Side-chain swaps in an antibody Fv against the flagellar protein FliT

An arginine near the start of the first helix marks the binding site on FliT, a flagellar protein from a Gemmatimonadota bacterium. All structures and binding effects described here come from computation, not measurement.

Target sequence: MTARTAVSQTLMQRLALYRRYASVVEEQESALQEGDWDRFSELNLTRANIEAEVESVRIPPVVPPGAEALRLIEEAVETLRSTDARHARIQERLTSLRSEVAGEIQQVRTRRGNLRAYLQEDAGRPGIDVKS

Starting Fv: VH: EVKLHQSGAELVNPGASVKISCKAPGYPSIENIIEWVKQRPGHGLEWIGEINLDYGETNYNEKFKDKATFTADTSSNTAYMQLSSLTSDDSAVYYCAKDDFLYWGQGTTVTVSS VL: DIELTQSPSSMYASLGERVTITCKASQDIYKYLNWFQQKPGKSPKTLIYHATKLMDGVPSRFSGSGSGQDYSLIISSLEFEDMGIYYCLQGYLLPYTFGGGTKLELK

The predicted pose of the binder on its target:
Amino acid sequence: MTARTAVSQTLMQRLALYRRYASVVEEQESALQEGDWDRFSELNLTRANIEAEVESVRIPPVVPPGAEALRLIEEAVETLRSTDARHARIQERLTSLRSEVAGEIQQVRTRRGNLRAYLQEDAGRPGIDVKS
Amino acid sequence: EVKLHQSGAELVNPGASVKISCKAPGYPSIENIIEWVKQRPGHGLEWIGEINLDYGETNYNEKFKDKATFTADTSSNTAYMQLSSLTSDDSAVYYCAKDDFLYWGQGTTVTVSS
Amino acid sequence: DIELTQSPSSMYASLGERVTITCKASQDIYKYLNWFQQKPGKSPKTLIYHATKLMDGVPSRFSGSGSGQDYSLIISSLEFEDMGIYYCLQGYLLPYTFGGGTKLELK
């Protein structure tokens, strides 16, 4: 084994993980479009597990990268760039959905008054559904 | 077992050129690189350089950059080394190696006549 | 360039004897070292890679050790078929370089 091969081996392991991560983010976008919140939440856990695996992949001692390592880096950057774009679209849609829910709450407040205490001040449990 | 097959022995005149082939099996590897090594009788081993069979990129030992030229045929997974302007110092056994020198070819003897 | 100094340059040993061959690098090579055997008129055969890892089909009497600059090939009990020349090779930095070899002969 040469140092060049060890670097390429580590980069191949990382690229495989980044491709799995990209696939999970694609599934999350699909789950969001379908309104499948159980699936969306499960995929958050899967993403977190992949992120942990990436951190466990060790980089060999510093050596100049060979031609194959440079190609693998380019593929990894492109995979991450395209995944970031998809993740950004998911965040925009989540923000839009939160704004729709906030608007609905405000409309209910205008009709009934004094609804604030029961919906917005209940901080005891994460994920309280304000639209119900 | 990985088997590298090199072309046969060569007897050549001074000042001529010779081209040695190394056919590798086409199996997946992290880097599809052929290494070239020179061994003179009673002397040590010298790394000449390498070529990536998939991309054609080369690295030469500075000592051999004006002596050796690497080419590859990707479709047949075959590497070639051309040695130019041959002198008696080029008389040697030349090996190819693969997978970070784990596997070696059978060697090609080049004899430069005096 | 990284120099590899092998010791001894040649030796005689008896069947069943423990043989140790050393390879010293001019700098840290982080275990990117191979050992190979070459018999007269034959191509090299890699025995050990990454300093300590045995190739498939190589007898368990062969082992490798070391780190940093200092590496050893060990034959625990010499066999007749172990005669030949042994080389180390560093794969850390270009140009890749070889030790001068150790010729192992039967006493």

Binder residues are labelled HC (heavy chain) or LC (light chain) and numbered sequentially along each chain. Unlabelled residues belong to the target. In the starting model, HC Glu31, Glu35 and Glu50 form salt bridges with that arginine, Arg4. The site runs from Met1 to Met12 and includes a second patch between Pro61 and Arg71. Each candidate is made from, and compared with, the best design so far, called the incumbent.

(1) With HC Asp100→Glu and LC Tyr92→Met, predicted binding seems weaker than for the incumbent. HC Asp100, in CDR-H3, lies against Met1, Thr2 and Thr5 and hydrogen-bonds to both threonines and the Thr2 backbone. LC Tyr92 rests on Ala3 and Val63. The candidate cannot be placed reliably. Glutamate's extra carbon may misalign those hydrogen bonds, but either swap could be responsible.

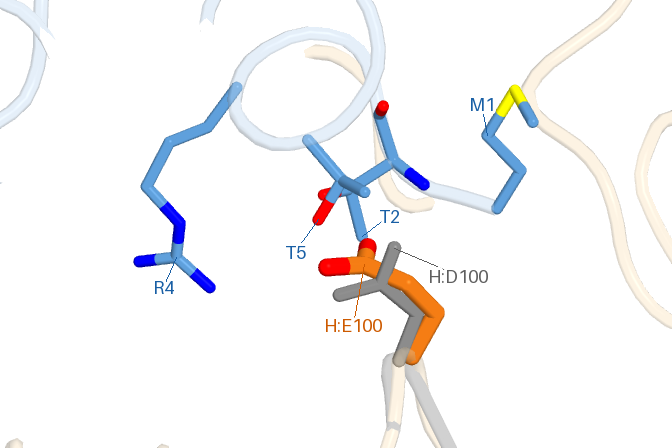
HC Asp100→Glu laid onto the earlier pose near Met1, Thr2, Arg4 and Thr5, with the old side chain gray, the new one orange and the target blue. Each close-up shows one of several predicted models, with close polar atoms joined by dashes; the discussion ignores those that don't recur across predictions.

(2) Versus the incumbent, the candidate with HC Ile30→Asn, LC Tyr30→Leu, LC Gly91→His and LC Tyr92→Val is predicted to be much the weaker binder. HC Ile30 originally covers Thr5, Ser8, Gln9 and Met12 on the helix, LC Tyr30 touches Pro61, and LC Gly91 makes a backbone-to-backbone hydrogen bond with Ala3. No dependable pose emerges. Lost hydrophobic cover and crowding where glycine approaches the target are both plausible causes.

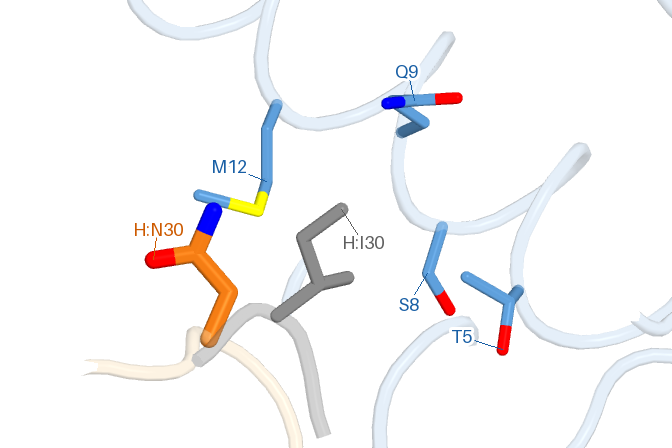
HC Ile30→Asn laid onto the earlier pose beside Thr5, Ser8, Gln9 and Met12.

(3) The computed verdict on LC Tyr96→Ala is greatly reduced binding. The tyrosine, in CDR-L3, sits against Thr2, and without it the binding mode becomes uncertain. Removing the ring probably leaves a gap beside the target's N-terminus.

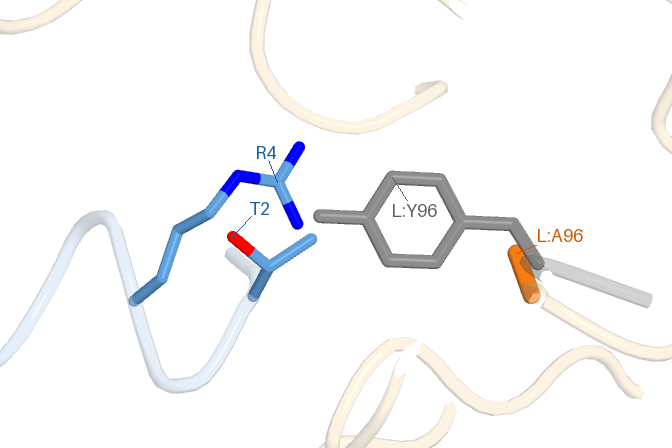
LC Tyr96→Ala with target Thr2 and Arg4.

(4) The LC Leu93→Val candidate is compared with the incumbent, and its predicted binding is judged about equivalent. Neither side chain keeps hold of the target, which may explain the tolerance. The neighbouring LC Tyr92 gains a hydrogen bond to the Val62 backbone without evident benefit. The starting design remains the incumbent.

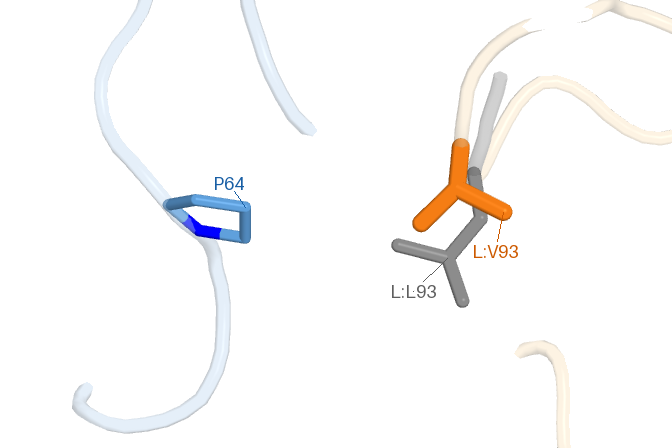
LC Leu93→Val with target Pro64.

(5) Modelling of HC Ile33→Trp, HC Tyr55→Gln, LC Tyr32→Phe and LC Tyr92→Val places the candidate roughly level with the incumbent. HC Trp33 lies on Arg4 as isoleucine did, and LC Phe32 retains the contacts with Met1, Thr2, Ala3 and Ala6. HC Gln55 gives up Arg71 and only grazes Glu68, while LC Val92 loosens against Ala3 and Val63. LC Asn34 gains a hydrogen bond to the Met1 backbone, and HC Glu57 loses its salt bridge with Arg71. Gains and losses may cancel, and no swap is retained.

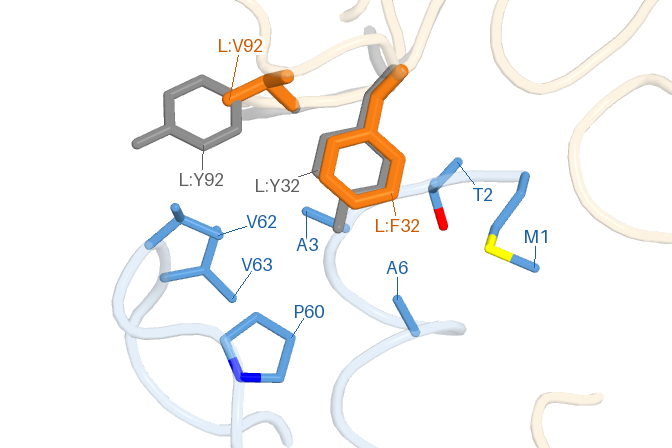
LC Tyr32→Phe and LC Tyr92→Val near Met1 to Ala3, Ala6, Val62 and Val63.

(6) With HC Ile30→Met, HC Asp100→Glu, LC Tyr49→Asp and LC Leu93→Tyr, expected binding is far weaker than for the incumbent. The light-chain positions had little hold on the target, with framework LC Tyr49 just brushing Met1. The candidate has no well-defined pose. Suspicion falls on the heavy-chain swaps, which alter close contacts along the helix, though neither is isolated.

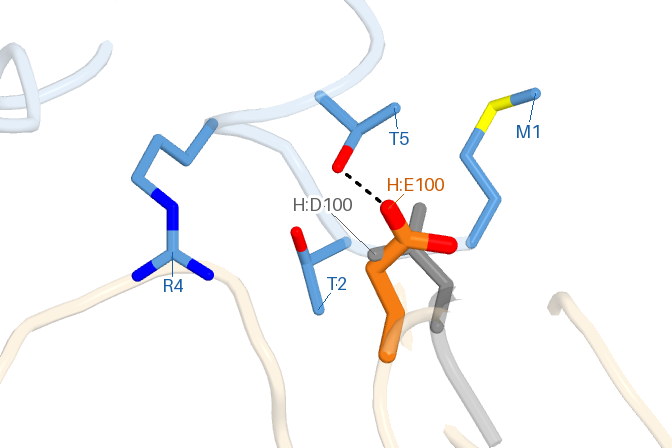
HC Asp100→Glu with target Met1, Thr2, Arg4 and Thr5.

(7) Versus the incumbent, the HC Asp100→Trp candidate is predicted to be a far weaker binder. An indole cannot reproduce the carboxylate's hydrogen bonds to Thr2 and Thr5, and it is probably too large for the space. The model finds no convincing placement.

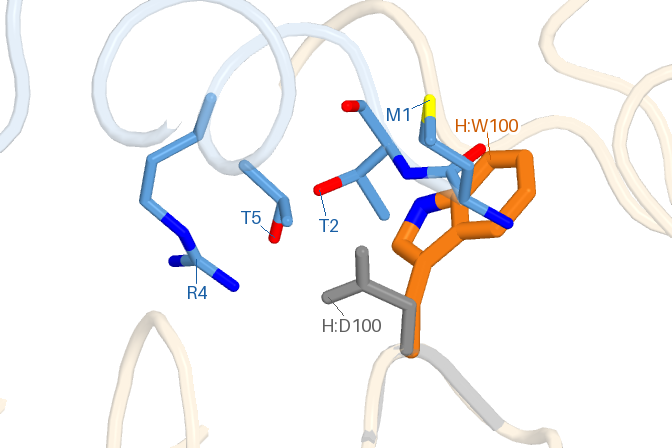
HC Asp100→Trp laid onto the earlier pose beside Met1, Thr2, Arg4 and Thr5.

(8) The predicted verdict on HC Ile30→Thr, HC Glu31→Ser, HC Tyr55→Arg and HC Asp100→Glu is sharply reduced binding. Besides altering both helix contacts just discussed, this set removes HC Glu31, which pairs with Arg4 and hydrogen-bonds to Ser8. It also puts a positive charge where tyrosine lay against Arg71. Poorer charge complementarity may contribute, but the unresolved pose leaves the cause open.

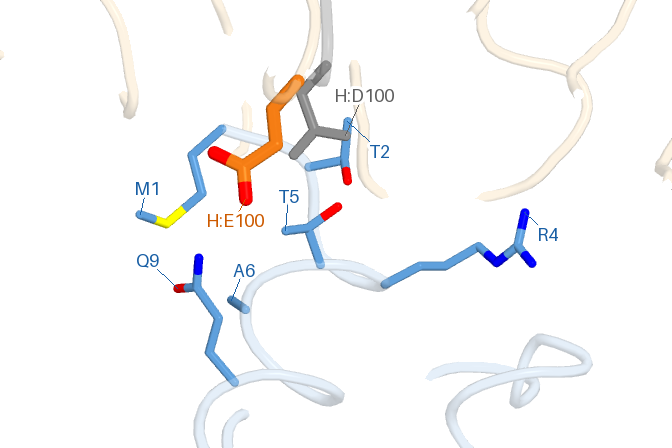
HC Asp100→Glu with target Met1, Thr2, Arg4, Thr5, Ala6 and Gln9.

(9) The candidate with LC Tyr30→Gly and LC His50→Asn is compared with the incumbent, and its computed binding is judged better. LC Gly30 abandons Pro61. LC Asn50 keeps histidine's contact with Met1 and adds a hydrogen bond to its backbone, a natural role for a small amide beside an exposed chain end. Elsewhere, HC Tyr55 gains contact with Ala67 and a hydrogen bond to Glu68, and HC Glu31 shifts its packing from Arg4 to Thr5. HC Glu57 loses the Arg71 salt bridge, and LC Tyr32 leaves Met1. The new hydrogen bonds may outweigh these losses. Both swaps enter the new incumbent.

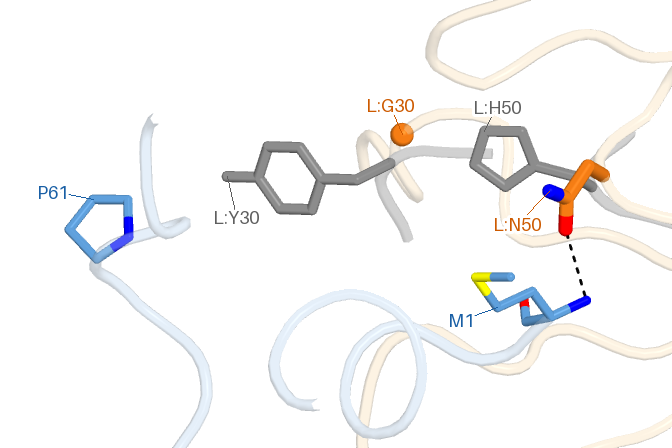
LC His50→Asn and LC Tyr30→Gly with target Met1 and Pro61.

(10) Modelling of HC Ile30→Leu and HC Glu57→Arg places the candidate far below the incumbent. HC Glu57 had been touching Gly66 and Ala67 and hydrogen-bonding to the Ala67 backbone. An arginine there may be repelled by the nearby Arg71, while leucine branches differently from isoleucine and may fit the helix less well. No trustworthy pose is available to check either idea.

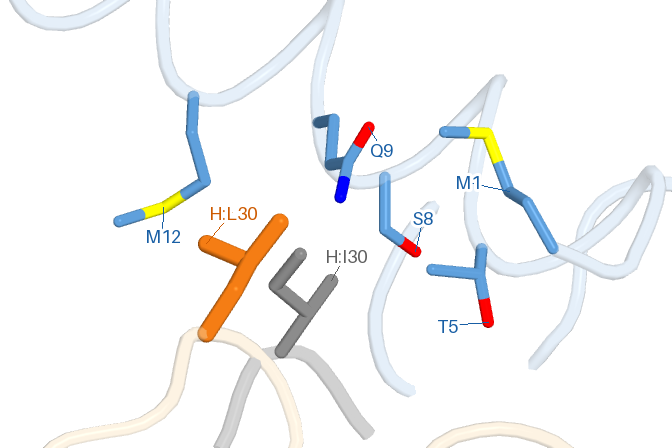
HC Ile30→Leu with target Met1, Thr5, Ser8, Gln9 and Met12.

(11) With HC Asp100→Gly, predicted binding is much weaker than for the incumbent. By this stage the aspartate forms a salt bridge with Arg4 as well as its threonine hydrogen bonds. Glycine offers no side chain for either, and the placement becomes unreliable. Together with the tryptophan and glutamate candidates, this suggests that both charge and reach matter.

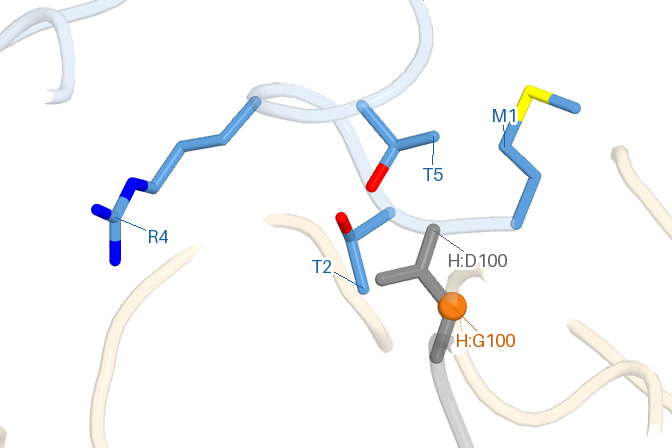
HC Asp100→Gly with target Met1, Thr2, Arg4 and Thr5.

(12) Versus the incumbent, the HC Ile30→Phe candidate is expected to bind far more weakly. No settled pose replaces the one in which isoleucine spans Thr5, Ser8, Gln9 and Met12. Hydrophobicity alone appears insufficient. A need for isoleucine's compact, branched shape would also fit the Asn, Met, Thr and Leu candidates, although each of those carries other swaps.

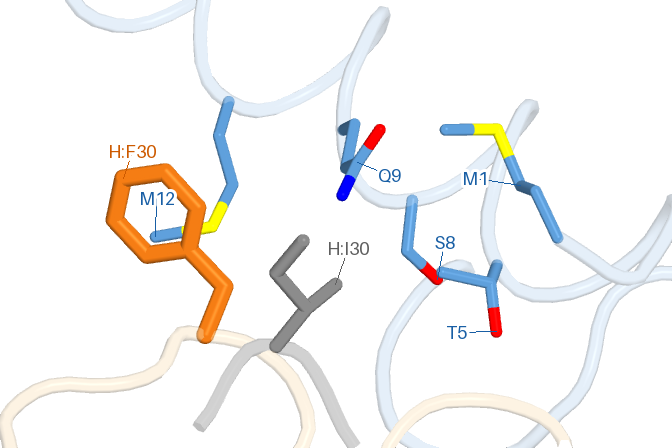
HC Ile30→Phe with target Met1, Thr5, Ser8, Gln9 and Met12.

(13) The computed verdict on HC Ile33→Phe is improved binding. Both side chains lie against Arg4, but a flat ring can offer arginine a broader surface and possibly a cation–π interaction. The tolerance of tryptophan in candidate 5 is compatible with this reading. HC Glu31 gains packing on Arg4 and Ser8, while HC Tyr55 loses its packing on Arg71. The swap is carried forward.

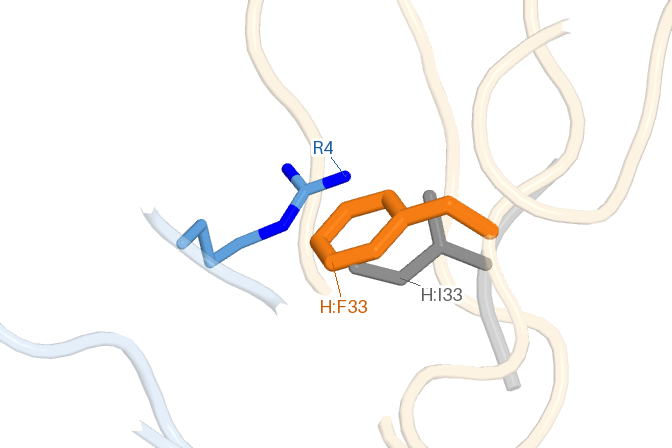
HC Ile33→Phe with target Arg4.

(14) The candidate with HC Leu102→Asp, LC Lys31→Glu, LC Tyr32→Phe and LC Tyr92→Arg is compared with the incumbent, and its predicted binding is judged better. LC Phe32 keeps Thr2, Ala3 and Ala6 and adds Pro61, a largely nonpolar surface suited to a plain ring. LC Arg92 hydrogen-bonds to the Val62 backbone, where tyrosine had only skimmed Ala3. HC position 102 and LC position 31 make no lasting contact before or after, so the contacts reveal no role for them. All four swaps are retained, with none individually credited.

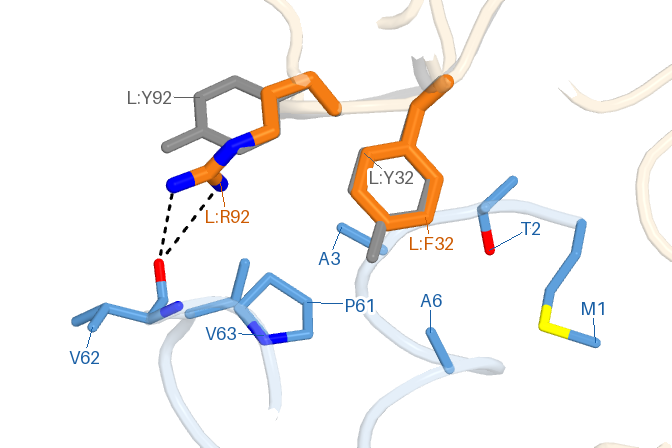
LC Tyr32→Phe and LC Tyr92→Arg near Met1 to Ala3, Ala6 and Pro61 to Val63.

(15) Modelling of HC Phe33→Pro, HC Asp102→Asn, LC Phe32→Tyr and LC Arg92→Tyr places the candidate well below the incumbent. HC Pro33 no longer reaches Arg4, and LC Tyr32 loses Pro61. LC Tyr92 preserves the Val62 hydrogen bond, and HC Asn102 stays off the target. HC Ile30 slips from Thr5, Ser8 and Gln9, and HC Glu31 comes close to the like-charged Glu68, although HC Tyr55 and HC Glu57 gain packing on Arg71 and Ala67 respectively. Proline may distort CDR-H1, but it is not tested alone.

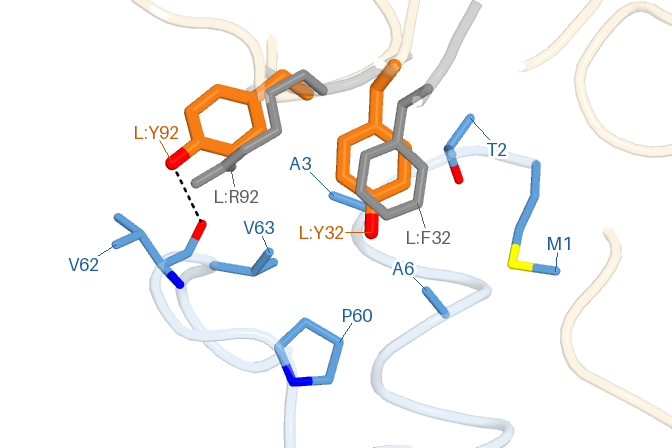
LC Phe32→Tyr and LC Arg92→Tyr near Met1 to Ala3, Ala6, Val62 and Val63.

(16) With HC Tyr55→Val, LC Phe32→Tyr, LC Arg92→Phe and LC Tyr96→Leu, computed binding is far weaker than for the incumbent. HC Val55 forfeits contact with Ala67 and the hydrogen bonds to Glu68 and Arg71. LC Tyr32 keeps the same partners as phenylalanine. LC Phe92 trades the Val62 hydrogen bond for contact with Val63, which LC Leu93 now also touches. LC Leu96 loses Thr2, recalling candidate 3, and HC Ile30 loses Met12. The added nonpolar contacts apparently cannot offset these losses.

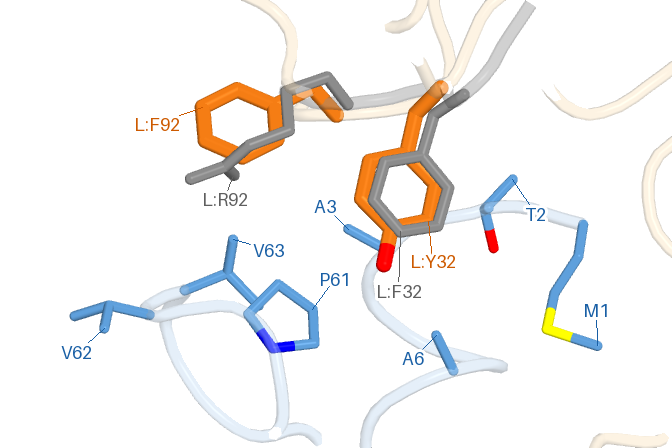
LC Phe32→Tyr and LC Arg92→Phe near Met1 to Ala3, Ala6 and Pro61 to Val63.

Candidate 14 is the best design overall, combining its own swaps with those of candidates 9 and 13. It is predicted to bind far better than the starting Fv, with moderate confidence in the modelled interface.

Final Fv: VH: EVKLHQSGAELVNPGASVKISCKAPGYPSIENFIEWVKQRPGHGLEWIGEINLDYGETNYNEKFKDKATFTADTSSNTAYMQLSSLTSDDSAVYYCAKDDFDYWGQGTTVTVSS VL: DIELTQSPSSMYASLGERVTITCKASQDIGEFLNWFQQKPGKSPKTLIYNATKLMDGVPSRFSGSGSGQDYSLIISSLEFEDMGIYYCLQGRLLPYTFGGGTKLELK

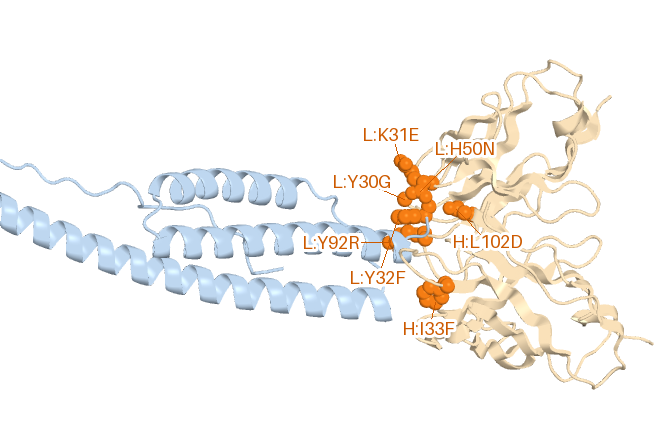
The final complex, with the target pale blue, the binder pale orange and side chains that differ from the start as orange spheres.

The predictions favor a binder that surrounds Arg4 with carboxylates, here HC Glu35, Glu50 and Asp100, and lays a phenylalanine against it from HC position 33. Single swaps most clearly support keeping the short aspartate at HC 100 for Thr2 and Thr5, isoleucine at HC 30 on the helix face, and tyrosine at LC 96 against Thr2. Less directly, the models favor an aromatic ring at LC 32 and hydrogen bonds to exposed target backbone: LC Asn50 to Met1, LC Gly91 to Ala3 and LC Arg92 to Val62. They disfavor resizing HC Ile30 or HC Asp100, shrinking LC Tyr96 and, more tentatively, placing proline in CDR-H1 or positive charge near Arg71.